The target is a response regulatory domain-containing protein.

Target sequence: MNPKRLLIVDDEPGFGEFVRRVALTLDYEVTVTTHGQAFQKCYAEVQPTLIIVDMIMPDIDGNELVLWTLQQGYTNDLIITTGYGTDYAQEAKTLAEFMGLRTVTTLVKPVALPQLRAALSRQNPP

Starting binder sequence: QESSEEDEEDEEELRILMEIFNMILEELKNGSLSSRTRRELFRKLFRVIKAILAVREEMARRAQ

In silico complex, binder last:
Amino acid sequence: MNPKRLLIVDDEPGFGEFVRRVALTLDYEVTVTTHGQAFQKCYAEVQPTLIIVDMIMPDIDGNELVLWTLQQGYTNDLIITTGYGTDYAQEAKTLAEFMGLRTVTTLVKPVALPQLRAALSRQNPP
Amino acid sequence: QESSEEDEEDEEELRILMEIFNMILEELKNGSLSSRTRRELFRKLFRVIKAILAVREEMARRAQ
């Protein structure tokens, strides 16, 4: 199994594809989903080493999806993306850290290529 | 030795808050909840987390 396995959920397909293109250059195997239910269905099969969750989605609260992921026993790296001027990333980060996750990165959209590449490069292998 | 007594009271509060936290998590496992009920439970969950963190911060401040 590839040691770099990225699972992303973001309802904006352009951002998911941007992330995929950058992550592929860093040797990630990438699964892009555009709604929370698809993310949940893919989780067990993907066995991600890195998750990117966008907090601004129409079908599910990002905090609920983060909680669900932690309840699945996820202990790897988490990146939270959010829009300009929202506190949702801080809530999700607080929840994840409270639940014992130590590597939580937040990115505010629009995310520049160097920021994304740096965030994708910092994870530990499983 | 007032700080020790405050620590015992805070530990009891933490136990109560953690019990509430776990009860909310169990309620959220119910797949039959309406979206409105789920949102209300999540708001309660964050309030409890903030309360737990506040108590832990106060205890840590006293322990230095």

Every structure and binding outcome described here is a computational prediction, not a measurement.

## Variant 1: Phe21→Ile, Leu28→Arg, Ile52→Leu

The binder takes Phe21→Ile and Leu28→Arg in its first helix and Ile52→Leu in its second. Per the model, binding moves downward relative to the starting design, which remains our reference, the best design so far.

Originally, binder Phe21 rests against target Phe98 and Met99, Leu28 grazes target Leu67, and Ile52 meets target Phe98. The variant cannot be placed reliably on the target, so its contacts are unknown and no single edit can be blamed.

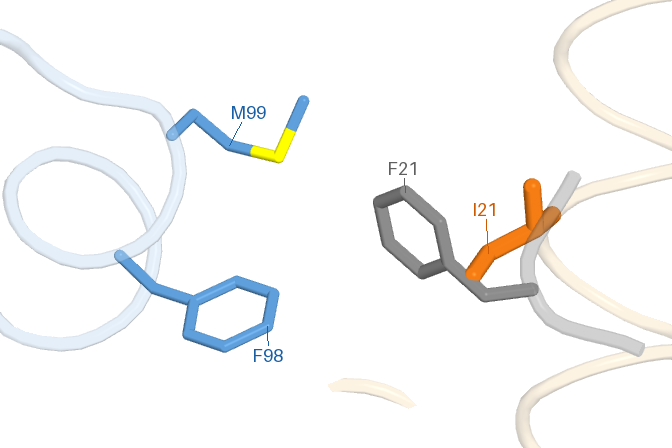
Binder Phe21→Ile, with the old side chain in gray, the new one in orange, and target Phe98 and Met99 in blue. Here and below, any dashes link polar atoms that lie close in one sampled model; only those that persist from model to model count as bonds in the text.

## Variant 2: Phe21→Met

With Phe21→Met alone, the modelled interface is worse than that of the reference, and the edit is dropped. Again, no dependable binding arrangement emerges. Methionine is hydrophobic but flexible, and may be a poor substitute for a flat, rigid ring against target Phe98 and Met99.

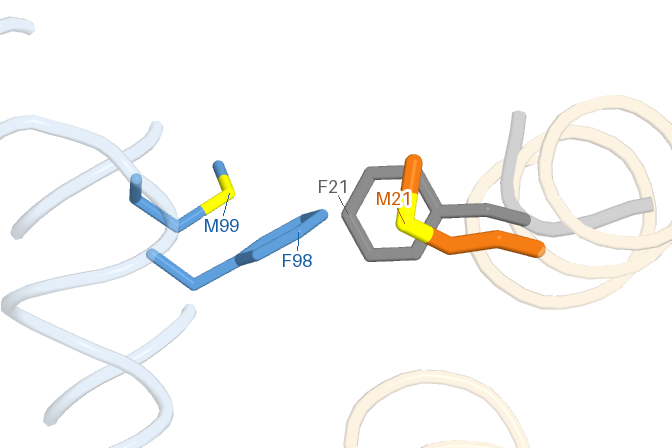
Binder Phe21→Met beside target Phe98 and Met99.

## Variant 3: Leu28→Ala

As I read the prediction, Leu28→Ala is a non-event for binding, so the reference stands. Leucine only brushes target Leu67, and alanine brushes both that residue and target Gln71. Elsewhere, the backbone of binder Leu25 gains a hydrogen bond to target Gln71 and binder Leu45 settles against target Leu67, while binder Leu53 leaves target Phe98. A large side chain seems unnecessary at position 28.

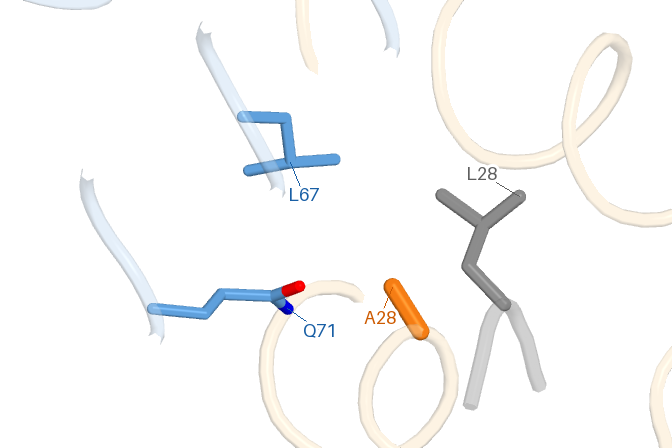
Binder Leu28→Ala with target Leu67 and Gln71.

## Variant 4: Glu19→Lys

With Glu19→Lys in the first helix, the binder's predicted affinity rises, making this the new reference. Neither side chain keeps in touch with the target, though binder Arg38 now nestles against target Glu64, already its salt-bridge partner. Both proteins are rich in acidic residues, so reversing a negative charge may ease repulsion, but the contacts don't establish that.

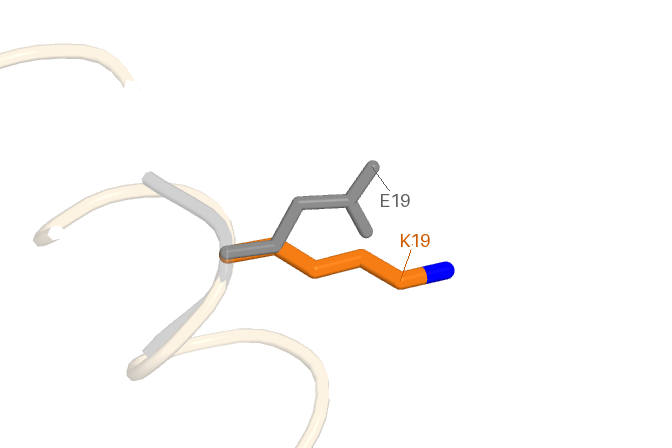
Binder Glu19→Lys, with no target residue near enough to draw.

## Variant 5: Lys50→Tyr

Under Lys50→Tyr, in the binder's second helix, interaction with the target is expected to be favored, and the edit joins the reference. Lysine has no lasting contact, whereas tyrosine lightly touches target Glu91 and Thr94. Its ring plausibly covers a little more surface at the edge of the interface.

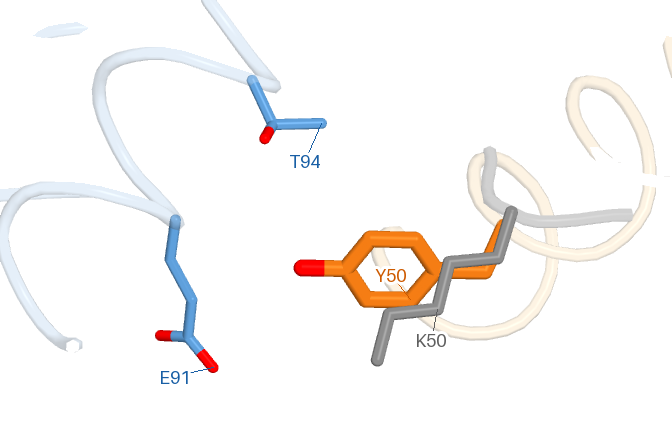
Binder Lys50→Tyr with target Glu91 and Thr94.

## Variant 6: Glu13→Val

For the binder carrying Glu13→Val, computed association is on par with the reference, and the edit is not kept. This first-helix position has no stable target contact before or after. Removing a negative charge is apparently not enough to help at every position.

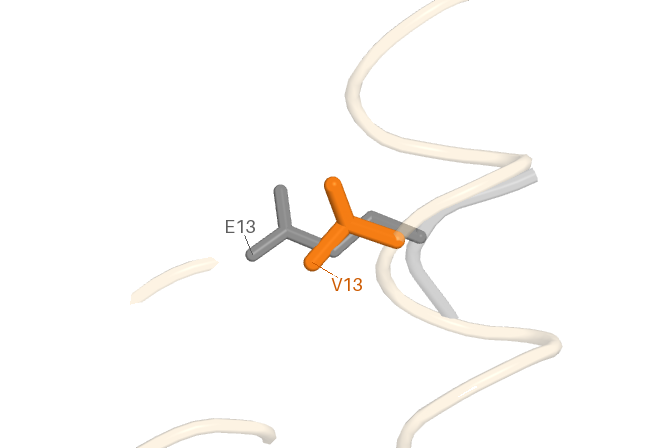
Binder Glu13→Val, with no target residue in drawing range.

## Variant 7: Leu25→Tyr, Leu45→Met, Phe46→Trp

This variant combines Leu25→Tyr in the first helix with Leu45→Met and Phe46→Trp in the second. Modelled binding moves sharply downward, and all three are discarded.

In the reference, binder Leu25 lies against target Leu67, Leu45 skims target Leu67 and Leu95, and Phe46 sits on target Asn63, Glu91 and Leu95. The variant yields no trustworthy complex. Two larger side chains may crowd a snug interface, though the edits' effects cannot be separated.

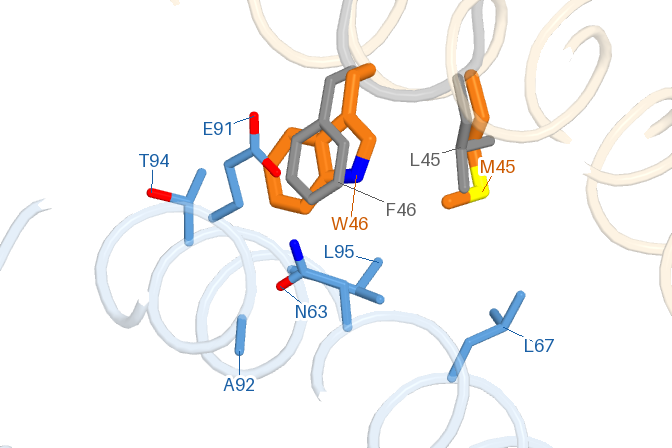
Binder Phe46→Trp and Leu45→Met among target Asn63, Leu67, Glu91, Ala92, Thr94 and Leu95.

## Variant 8: Ile16→Val

After Ile16→Val in the binder's first helix, the predicted interface is about equal to that of the reference, which is retained. Neither residue engages the target consistently, so trimming a methyl group probably has little to disturb.

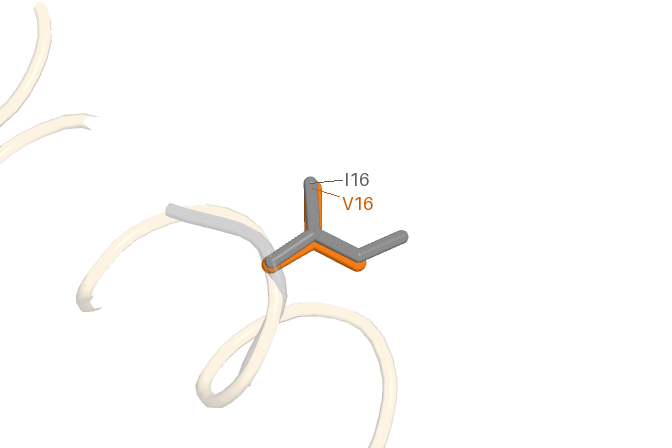
Binder Ile16→Val, with no target residue close enough to show.

## Variant 9: Glu8→Arg, Asn30→Asp, Gly31→Tyr

Here Glu8→Arg in the first helix accompanies Asn30→Asp and Gly31→Tyr in the loop between the helices. I read the prediction as a gain for binding, and all three enter the reference.

Binder positions 8 and 30 have no persistent contacts in either form. Tyr31, however, just reaches target Glu64 and Trp68, where glycine offers nothing. An aromatic ring beside tryptophan is an appealing explanation, but the charge changes could also contribute.

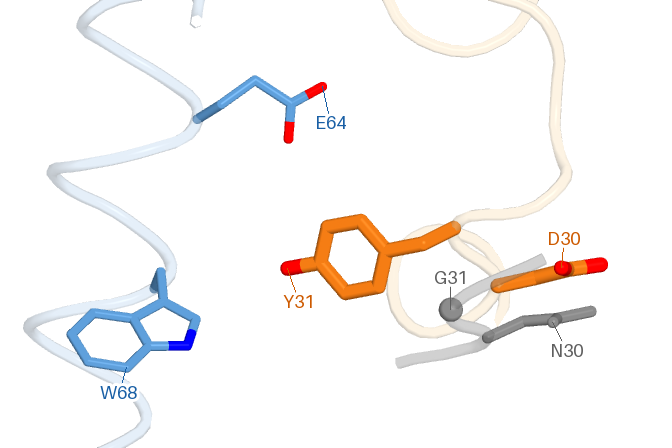
Binder Gly31→Tyr and Asn30→Asp with target Glu64 and Trp68.

## Variant 10: Phe46→Ser, Ile49→Pro

With Phe46→Ser and Ile49→Pro in the second helix, predicted affinity falls steeply, and the reference holds.

Binder Phe46 spans target Asn63, Glu91 and Leu95, of which serine keeps only Glu91. Proline retains isoleucine's contact with target Phe98 and adds target Thr94. Binder Met18 gains contact with target Phe98 as Leu53 loses it, and binder Phe21 and Leu45 close in on target Leu95. These additions probably cannot offset the missing ring, proline's disruption of helical hydrogen bonds, or both.

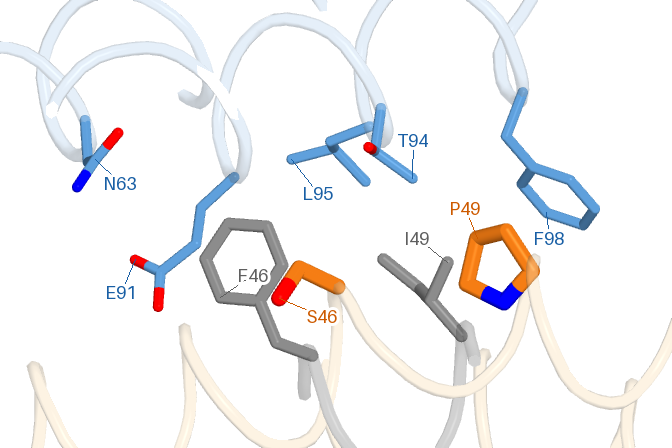
Binder Phe46→Ser and Ile49→Pro with target Asn63, Glu91, Thr94, Leu95 and Phe98.

## Variant 11: Ile20→Glu, Ile49→Leu

Under Ile20→Glu in the first helix and Ile49→Leu in the second, the interaction is predicted to be favored over the reference, and both edits carry forward.

Binder position 20 has no regular target partner either way. At position 49, isoleucine meets only target Phe98, while leucine reaches target Thr94 and Leu95 too. Binder Met18, Phe21 and Lys29 also gain contacts with target Phe98, Leu95 and Gln71, respectively. Leucine branches farther from the backbone and suits helices well, so it may seat better here, although it is never tested alone.

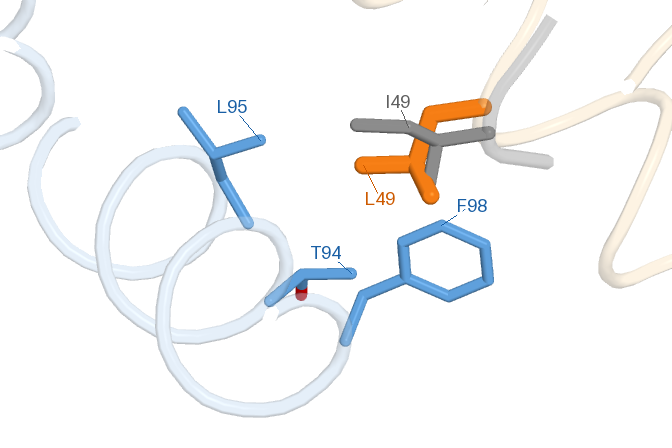
Binder Ile49→Leu with target Thr94, Leu95 and Phe98.

## Variant 12: Phe42→Tyr

For the binder carrying Phe42→Tyr in its second helix, modelled association is strongly disfavored relative to the reference, so phenylalanine stays.

The original ring lies across target Asn63, Glu64 and Leu67, and tyrosine keeps only the last two. Binder Leu28 also loses its hold on target Leu67, as does Leu45 on target Leu95. The only chemical difference is a hydroxyl, which suggests this spot lacks either the room or a hydrogen-bond partner for it.

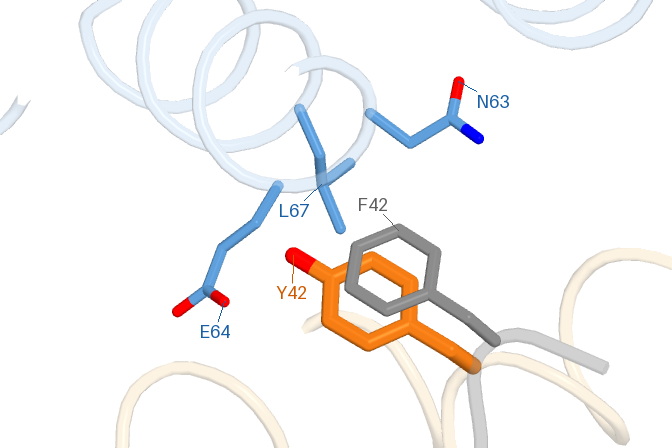
Binder Phe42→Tyr with target Asn63, Glu64 and Leu67.

## Variant 13: Tyr31→Trp

After Tyr31→Trp in the binder's loop, computed binding moves neither up nor down, and the reference keeps tyrosine. By now Tyr31 rests against target Trp68, and tryptophan adds target Ile60 and Glu64 to that contact. Either ring seems adequate, with no evident reward for the wider reach.

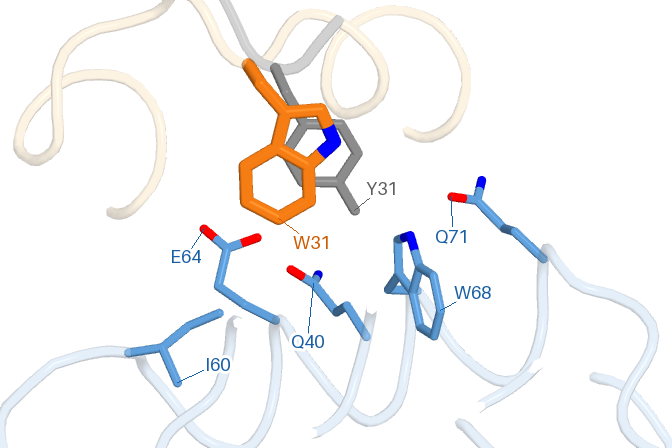
Binder Tyr31→Trp with target Gln40, Ile60, Glu64, Trp68 and Gln71.

## Variant 14: Phe21→Met, Arg38→Pro, Arg56→Phe

Phe21→Met returns, alongside Arg38→Pro and Arg56→Phe in the second helix. The predicted interface is far worse than that of the reference, and none is kept.

Beforehand, binder Phe21 contacts target Leu95 and Phe98, Arg38 forms a salt bridge with target Glu64, and Arg56 grazes target Phe98. Afterward, the binder's placement is too uncertain to read. Phe21→Met is already unfavorable alone, and proline cannot form the salt bridge and may distort the helix, but each edit's share is unknown.

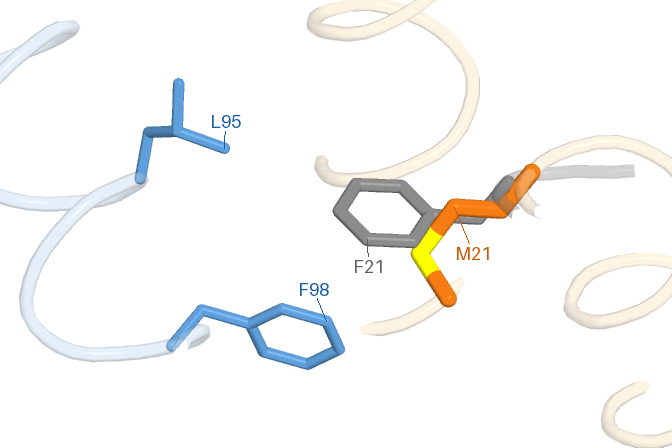
Binder Phe21→Met with target Leu95 and Phe98, the variant overlaid on the reference's pose.

## Variant 15: Ile52→Val

Going by the model, I see Ile52→Val as neutral for binding, leaving the reference unchanged. Both side chains lean on target Phe98 from the binder's second helix, so the smaller one appears sufficient.

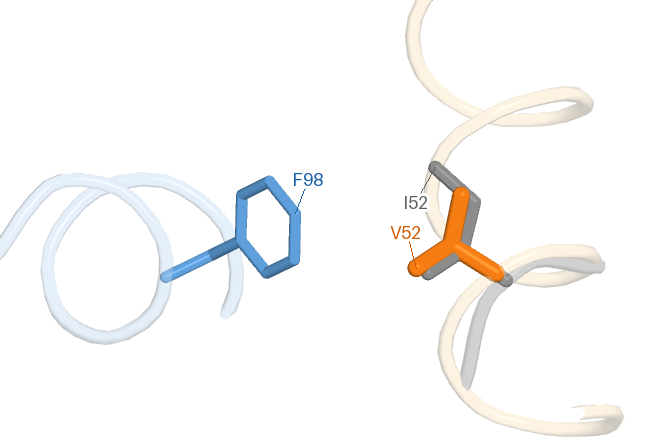
Binder Ile52→Val beside target Phe98.

## Variant 16: Lys29→Ala, Tyr31→Arg, Ala51→Lys

With Lys29→Ala in the first helix, Tyr31→Arg in the loop and Ala51→Lys in the second helix, predicted affinity falls, and the reference stands.

Alanine gives up binder Lys29's contact with target Gln71. Arginine only skims target Gln40 and Trp68, whereas tyrosine sits against the latter. Binder position 51 remains without a steady partner, while binder Leu45 and Tyr50 slip off target Leu95 and Thr94, respectively. Looser packing around the loop is a plausible cause, though no edit is isolated.

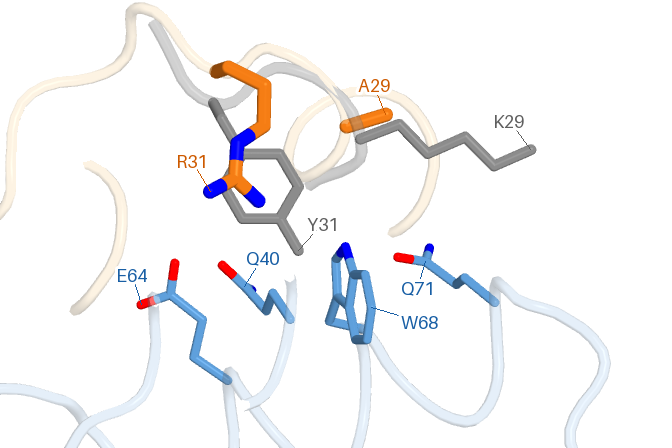
Binder Tyr31→Arg and Lys29→Ala with target Gln40, Glu64, Trp68 and Gln71.

## What this target wants

The best design is variant 11, predicted to bind far better than the start. It carries Glu8→Arg, Glu19→Lys, Ile20→Glu, Asn30→Asp, Gly31→Tyr, Ile49→Leu and Lys50→Tyr.

Final binder sequence: QESSEEDREDEEELRILMKEFNMILEELKDYSLSSRTRRELFRKLFRVLYAILAVREEMARRAQ

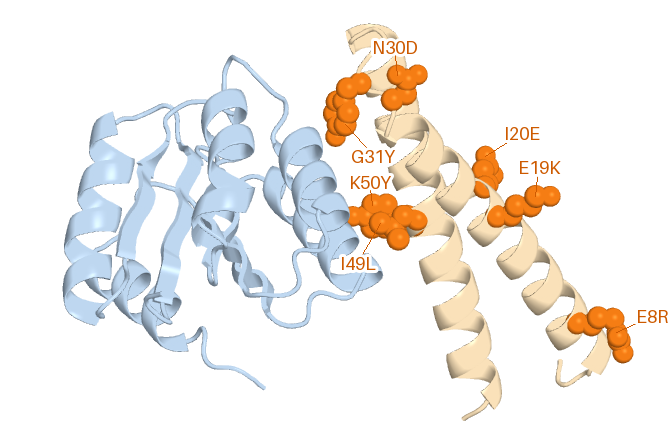
The final complex, with the target in pale blue, the binder in pale orange, and side chains that differ from the start as orange spheres.

The predictions favor a closely fitted hydrophobic face built on three binder phenylalanines: Phe21 against target Leu95 and Phe98, Phe42 against target Asn63, Glu64 and Leu67, and Phe46 against target Asn63, Glu91 and Leu95. Leucines fill in around them, with binder Leu25 on target Leu67, Leu45 on target Leu95, and Leu49 across target Thr94, Leu95 and Phe98. Binder Met18 and Ile52 also flank target Phe98, while Arg38 supplies a positive partner for target Glu64.

At the edges, the favored design offers an aromatic ring at binder position 31 for target Trp68, Tyr50 for target Thr94, and Lys29 for target Gln71. Lysine at binder position 19 is predicted to help without direct contact, and smaller side chains are tolerated at positions 16, 28 and 52.

The predictions argue most directly against methionine at binder position 21 and tyrosine at 42. On the less specific evidence of combined edits, they also discourage enlarging the core residues, shrinking Phe46, placing proline in the second helix, and giving up the contacts at positions 29 and 31.